Researcher: A lysine sits amid the target's helical binding face, between a phenylalanine and a patch of acidic residues. The target is a DUF86 domain-containing protein from Chlorobium: MPLRLEEYRHLDDVEASFVDQLIFRFSKLQDVLDENVFPSILLLSGEEVKRKTFLDILNRLEELGVVNKVTWLKLREVRNEVAHEYSFNADQLIDSINVVFTATDEFITVYNSVKSFCVSRFHHGDQSIS

The starting minibinder has 86 residues: RPLSYEEYQREFDRLLRRIRHRSREDRLRALVDFVNEHPGYDYDYDEAEEEIRRNPEEVYRRIGRILSDYGPSNDGYRKYVELMRQ

A model of the two together, with the target as the first chain:
């Protein structure tokens, strides 16, 4: 069920801290994946990145089985929803949180796919990614 | 302009300490503002190519730290996702 503003206001401190962590990690992990990890994966694989567009990078990562392009673009749209909220209007903030909740399963699937690829392709001993 | 990974972590930790006594809505607003003020990661392709040539193991370790620090394996993150699945 979508979180309502009244429910949000009555979360206990532990539940509220989970919302804080969700917002932070969903937004930042996407940014870091898109802007650092994805191009680094291609560079570590010996491929050029400088001449590739964003879509070229996604197409290549999809060919490698790292991420589904359509899924990633949908997740980026959800991230942009969070980024557009600047008001103190609590209803808009709650709407942004609910959009993130809805997208979380797909994002976890993408995260696990990225992690699995990096471990299987670049593993060098006991480096902990798990 | 964009913060490095380590700078972002330090600034987020400082923010959490600074706002811990504020109302629920004020804390949420501050977190959203922080995320929006730091919307990316500055990626220098020339620097990245040099770093990978010089020390590819460190690049891999940094990817691992990013995935571990921000990933859903954190107990708080997983528990919240489970709570909201009802």
């Amino acid at each position: 069920m979508p979180l309502r503003l009244e429910e949000y206001r009555h979360l206990d401190d532990v539940e509220a801290s989970f919302v804080d962590q969700l917002i932070f990690r969903f937004s930042k992990l996407q940014d870091v994946l898109d802007e650092n990890v994805f191009p680094s994966i291609l560079l570590l694989s010996g491929e050029e990145v400088k001449r590739k567009t964003f879509l070229d990078i996604l197409n290549r990562l999809e060919e490698l089985g790292v991420v589904n392009k359509v899924t990633w673009l949908k997740l980026r749209e959800v991230r942009n929803e969070v980024a557009h909220e600047y008001s103190f209007n609590a209803d808009q903030l709650i709407d942004s949180i609910n959009v993130v909740f809805t997208a979380t399963d797909e994002f976890i699937t993408v995260y696990n796919s990225v992690k699995s690829f990096c471990v299987s392709r670049f593993h060098h001993g006991d480096q902990s990614i798990s | 302009r964009p913060l490095s990974y380590e700078e972002y972590q330090r600034e987020f930790d400082r923010l959490l300490r600074r706002i811990r006594h504020r109302s629920r809505e004020d804390r949420l607003r501050a977190l959203v503002d922080f995320v929006n003020e730091h919307p990316g990661y500055d990626y220098d392709y020339d620097e990245a190519e040099e770093e990978i040539r010089r020390n590819p193991e460190e690049v891999y370790r940094r990817i691992g730290r990013i995935l571990s620090d921000y990933g859903p394996s954190n107990d708080g993150y997983r528990k919240y996702v489970e709570l909201m699945r009802q």

Modeller: Every structure and binding effect here is computed rather than measured, however plausible it looks. Mutated residues are the binder's, and their contact partners are the target's.

Researcher: The first candidate is G40->E + Y60->E + G64->E. Loop G40 and helix 4's G64 hardly reach the target, while Y60 rests against F122, Q127 and I129. What is the predicted verdict?

Modeller: Beneficial, so this becomes the incumbent. E40 meets E35 despite their like charges, E60 contacts L44 and F122, and E64 also reaches F122. Replacing glycines may add useful surface, but no mutation earns the credit alone.

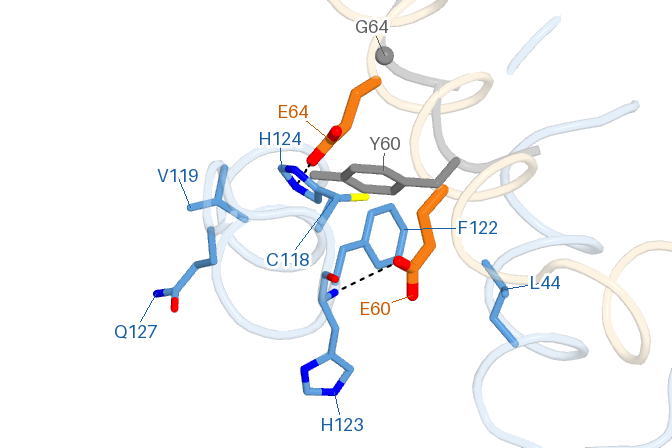
Y60->E + G64->E beside target L44, F122 and H124, with old side chains gray, new ones orange and target residues blue. The close-ups each come from a single predicted structure, whose polar contacts are dashed; the text goes by what most predictions agree on, which may be fewer bonds.

Researcher: L31->Y changes a helix 2 leucine lying against D20. Does this variant retain less predicted affinity than the incumbent?

Modeller: Yes, it retains less. The tyrosine contacts F24 instead, and binder N36 loses its hydrogen bond to target R79. The larger ring may nudge the helix, so leucine stays.

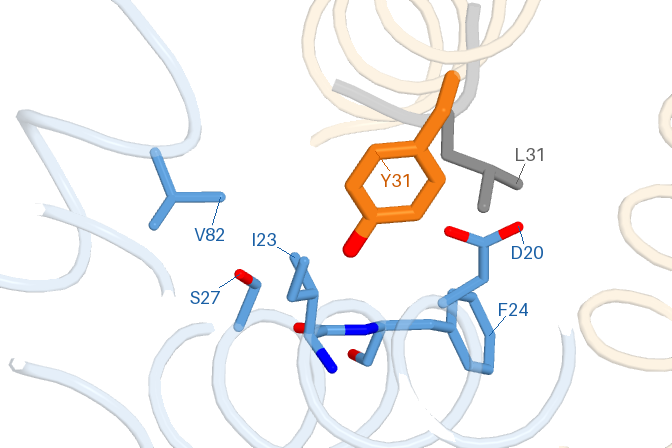
L31->Y beside target D20 and F24.

Researcher: Loop Y41 leans on E35, and helix 5's V81 on T104. Would Y41->P + V81->K strengthen the modelled grip?

Modeller: Yes, greatly, and both carry forward. Neither new residue makes much contact, but binder E40 gains D31 and V32. Proline may stiffen the loop favorably, though its effect cannot be separated from the lysine's.

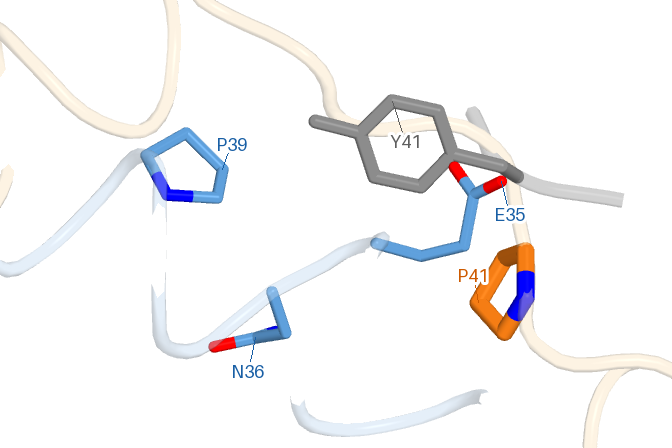
Y41->P beside target E35, N36 and P39.

Researcher: P56, in helix 4, grazes L44. Say whether P56->Y raises predicted binding.

Modeller: It doesn't; it lowers it sharply. Tyrosine only brushes L44, F122, H124 and D126, and the binder shifts position. Proline, which stays, may help set the start of this helix.

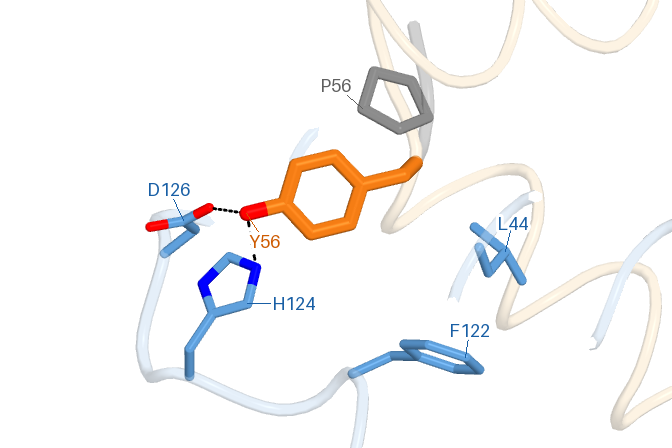
P56->Y beside target L44, F122 and H124.

Researcher: Binder Y8, in helix 1, lies against K28. Does Y8->Q reduce computed binding?

Modeller: No, it holds. Glutamine hydrogen-bonds to K28, perhaps an even trade for the ring's packing. The incumbent keeps tyrosine.

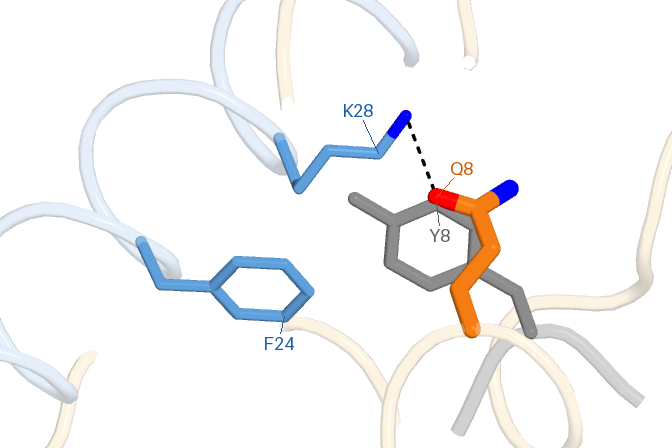
Y8->Q beside target F24 and K28.

Researcher: Helix 5's Y80 touches L22, F101 and T104. What is the predicted verdict on Y80->F?

Modeller: Beneficial, and it joins the incumbent. Phenylalanine nestles among V19, L22, I97 and F101. This greasy patch probably prefers a ring with no hydroxyl to bury.

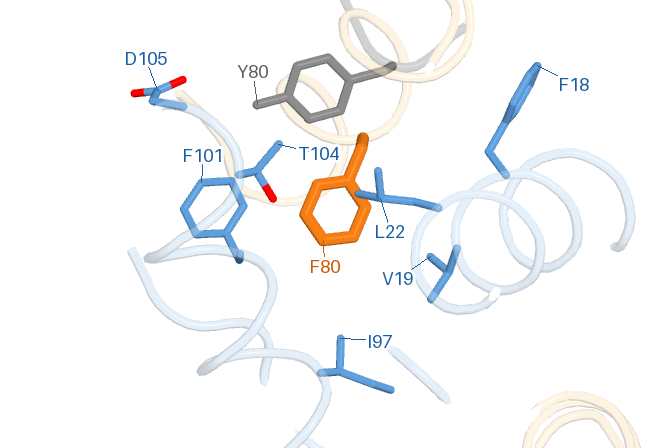
Y80->F beside target V19, L22, I97 and F101.

Researcher: Binder V32 in helix 2 touches Y86, P41 skims E35, and helix 5's M84 contacts P2, L3 and F101. Does V32->I + P41->V + M84->R retain less predicted affinity?

Modeller: Yes, far less, so none is kept. I32 makes only glancing contacts, and R84 keeps just F101. V41 reaches target V32 and forms a backbone hydrogen bond to E35, but binder E40 loses its K28 salt bridge. Both loop rearrangement and lost hydrophobic packing could contribute.

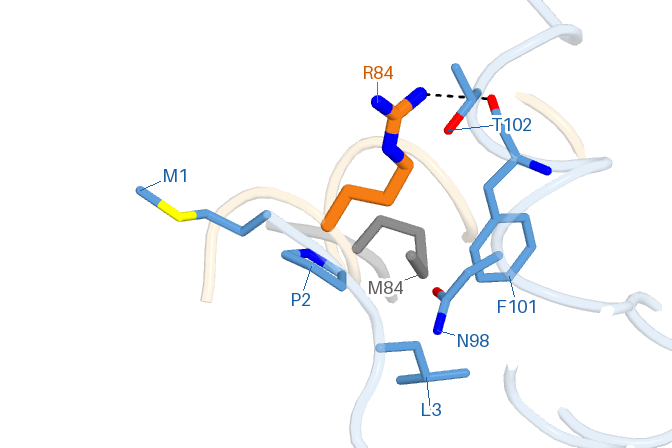
M84->R beside target P2, L3 and F101.

Researcher: E40 pairs with K28; in helix 4, E57 grazes H123, while E64 touches F122 and hydrogen-bonds to H124. Would E40->K + E57->K + E64->R strengthen the modelled grip?

Modeller: No, it weakens it greatly, and the incumbent stands. K40 pairs with E35 instead, while K57 and R64 scarcely engage. Binder R24 also loses its bonds to target Y8, L11 and D13, suggesting the charge reversals disturb distant contacts.

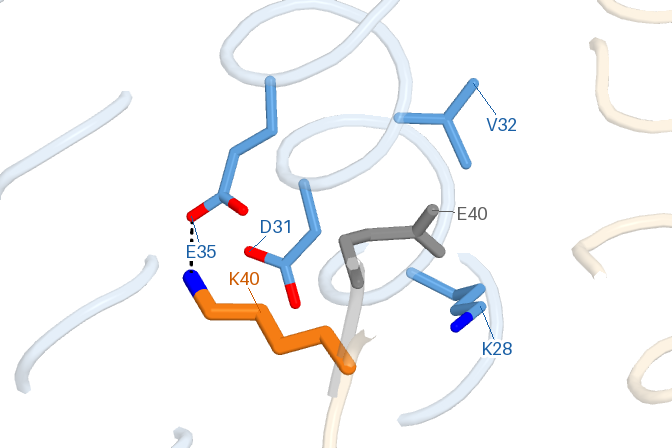
E40->K beside target K28, D31 and E35.

Researcher: E40->Y + Y45->F + E57->N changes two of those glutamates, plus a helix 3 tyrosine against V49 and K50. Say whether it raises predicted binding.

Modeller: It doesn't; it lowers it and is dropped. The binder shifts, with Y40 reaching P39, F54 and I57, and F45 meeting P39, L43 and V49. These apparently fail to repay losses that include the K28 salt bridge.

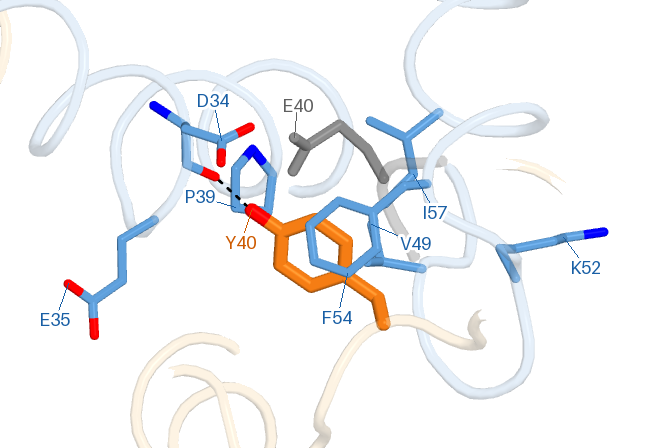
E40->Y beside target P39, F54 and I57, with the old binder laid onto the new pose.

Researcher: Helix 2's E25 pairs with R9, loop Y43 hydrogen-bonds to S40, and helix 5's K79 touches F18. Does E25->W + Y43->F + K79->R reduce computed binding?

Modeller: Yes, it does, so the incumbent stays. W25 lies against target L5, Y8, A90 and L93, F43 still packs, and R79 keeps F18. The missing salt bridge and hydrogen bonds are the likely cost.

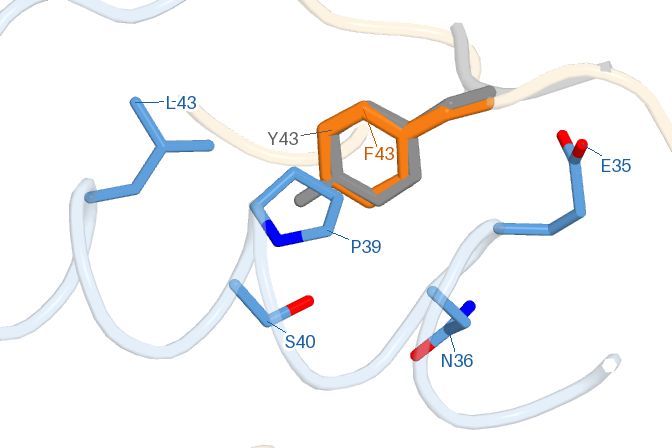
Y43->F beside target P39, S40 and L43.

Researcher: E40->Q alone removes the charge facing K28. What is the predicted verdict?

Modeller: Detrimental, so glutamate remains. Glutamine still touches D31, V32 and E35, but offers K28 only a hydrogen bond. That suggests the charge itself matters, even with acidic neighbors.

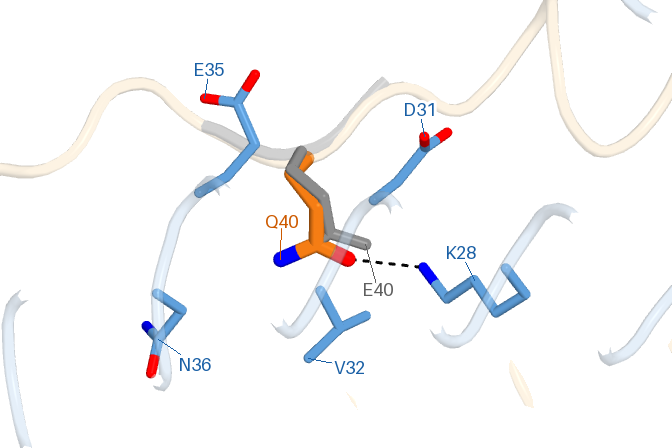
E40->Q beside target K28, D31 and E35.

Researcher: Binder V32 touches Y86, helix 3's A48 skims L43, and loop P72 sits against F107, I108 and Y111. Does V32->I + A48->L + P72->L retain less predicted affinity?

Modeller: Yes, much less, and it is discarded. I32 adds I23 and L48 meets S40 and L43, but L72 loses Y111. Binder Y43 also loses P39 and its bond to the S40 backbone, perhaps crowded by L48.

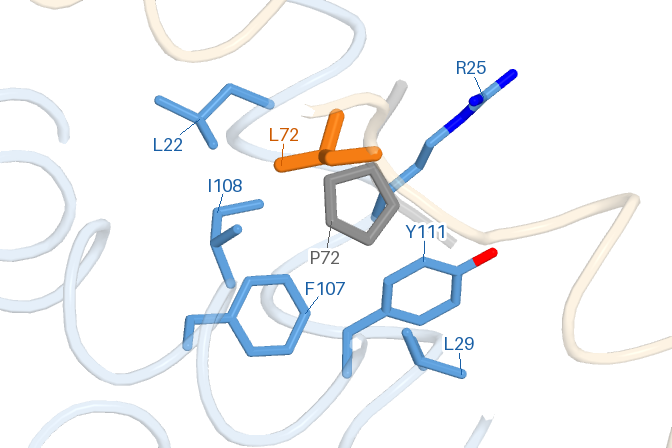
P72->L beside target F107, I108 and Y111.

Researcher: Helix 3's D46 pairs with K50, and helix 4's I63 contacts V37 and F122. Would D46->E + I63->W strengthen the modelled grip?

Modeller: No, it weakens it severely, so neither stays. E46 loses the salt bridge. W63 hydrogen-bonds to target N36 and touches V37, S40, I41, L44 and C118, yet its bulk may displace neighboring contacts.

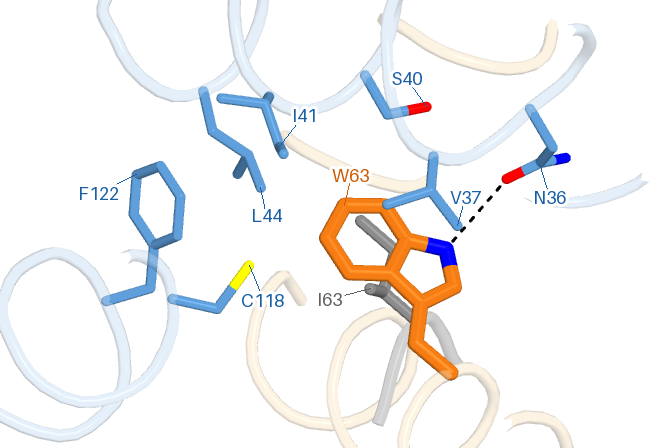
I63->W beside target N36, V37 and C118.

Researcher: Binder Y8 touches K28, I63 meets V37 and F122, and helix 2's N36 hydrogen-bonds to R79 and the A83 backbone. Say whether Y8->H + N36->D + I63->E raises predicted binding.

Modeller: It doesn't; it falls steeply, leaving the incumbent in place. H8 hydrogen-bonds to K28, but D36 disengages and E63 touches only S40. Lost hydrogen bonds and a charge at a hydrophobic site are plausible causes.

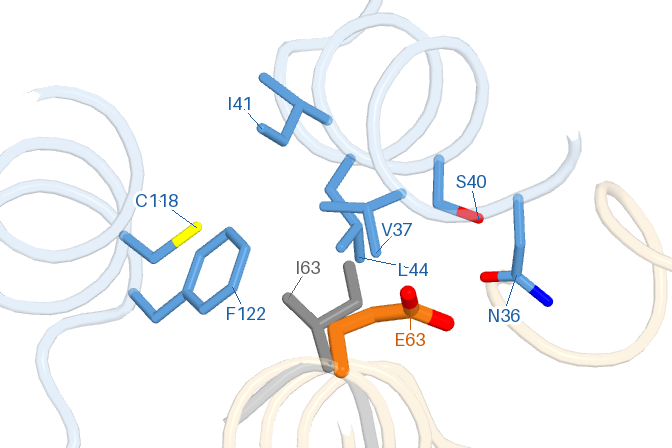
I63->E beside target V37, S40 and F122.

Researcher: Helix 3's I52 rests on L43 and L44, E64 engages F122 and H124, and K79 touches F18. Does I52->F + E64->G + K79->R reduce computed binding?

Modeller: Yes, heavily, so none carries forward. F52 keeps the same partners, G64 loses contact, and R79 pairs with D12. Glycine may also destabilize helix 4.

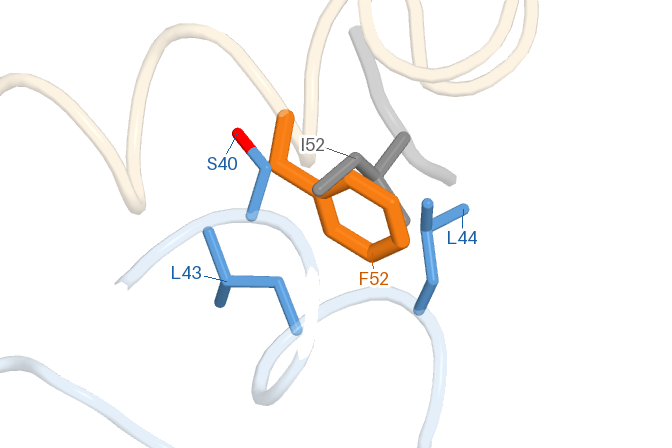
I52->F beside target L43 and L44.

Researcher: R61->S + E64->I replaces a helix 4 arginine skimming H124 and G125, and the glutamate bonded to H124. What is the predicted verdict?

Modeller: Detrimental, so the incumbent holds. S61 hardly engages, while I64 lies against C118, V119, F122 and H124. The added packing seemingly cannot replace the hydrogen bond, though serine may also weaken the helix.

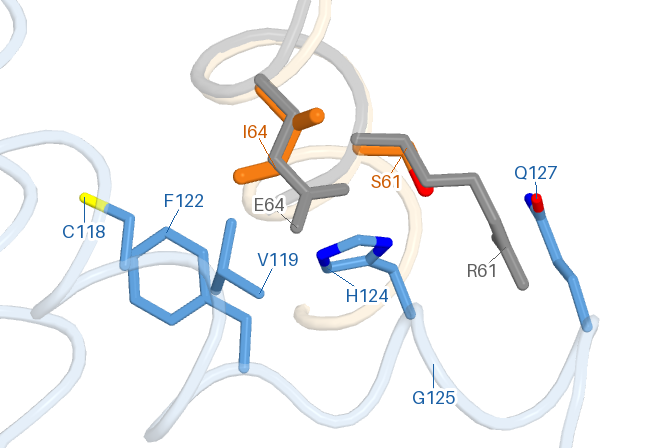
R61->S + E64->I beside target C118, F122 and H124.

Researcher: Helix 2's R29 hydrogen-bonds to the Y86 backbone, I63 touches V37 and F122, and loop G71's backbone bonds to R25. Does R29->Q + I63->V + G71->A retain less predicted affinity?

Modeller: Yes, far less, and it is set aside. V63 keeps its partners and A71 meets Y111, but both hydrogen bonds disappear. The loop may need a conformation that favors glycine.

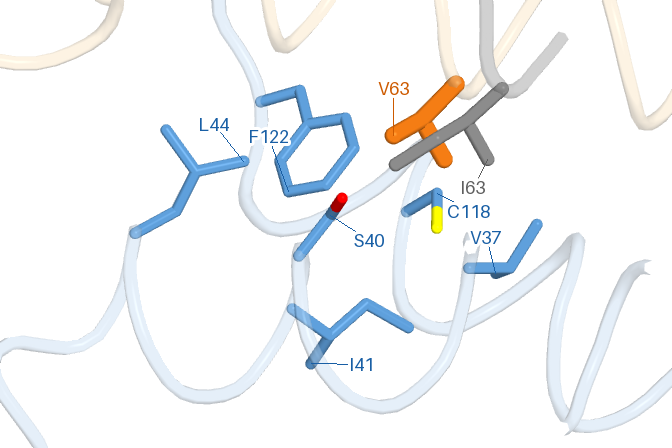
I63->V beside target V37 and F122.

Researcher: Helix 2's V35 sits against F24 and S27. Would V35->N strengthen the modelled grip?

Modeller: No, it weakens it, so valine stays. Asparagine keeps only F24, and binder E25 loses its R9 salt bridge. A polar amide probably suits this surface less well.

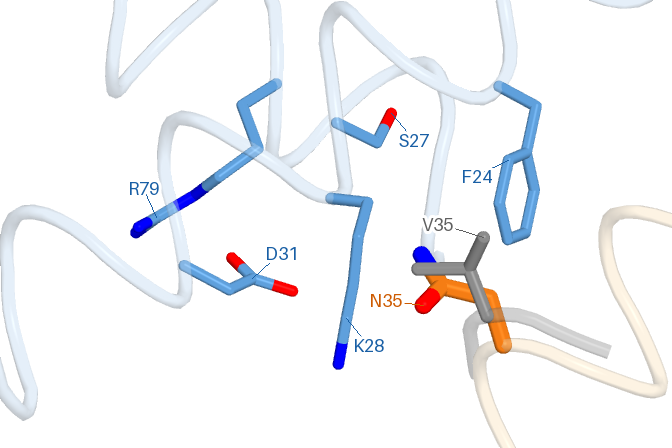
V35->N beside target F24 and S27.

Researcher: Which design comes out best?

Modeller: The one carrying G40->E + Y41->P + Y60->E + G64->E + Y80->F + V81->K, predicted to bind far better than the start: RPLSYEEYQREFDRLLRRIRHRSREDRLRALVDFVNEHPEPDYDYDEAEEEIRRNPEEVERRIERILSDYGPSNDGYRKFKELMRQ

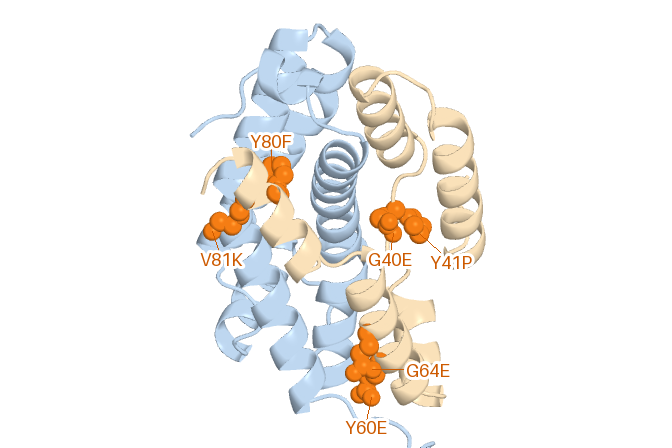
The final complex, target pale blue and binder pale orange, with side chains that differ from the start as orange spheres.

Researcher: What does this target want from a binder?

Modeller: The predictions most directly favor glutamate at binder position 40 facing target K28, phenylalanine at 80 in the hydrophobic patch around target L22 and F101, and keeping binder L31, V35 and P56. Position 8 accepts tyrosine or glutamine.

Combined mutations give weaker support to binder P41 and G71 for loop shape, hydrophobic packing by I63, P72 and M84, salt bridges from E25 and D46, and hydrogen bonds from R29, N36, Y43 and E64. The predictions discourage reversing the acidic charges, putting charge into greasy patches, and trading specific polar bonds for extra bulk.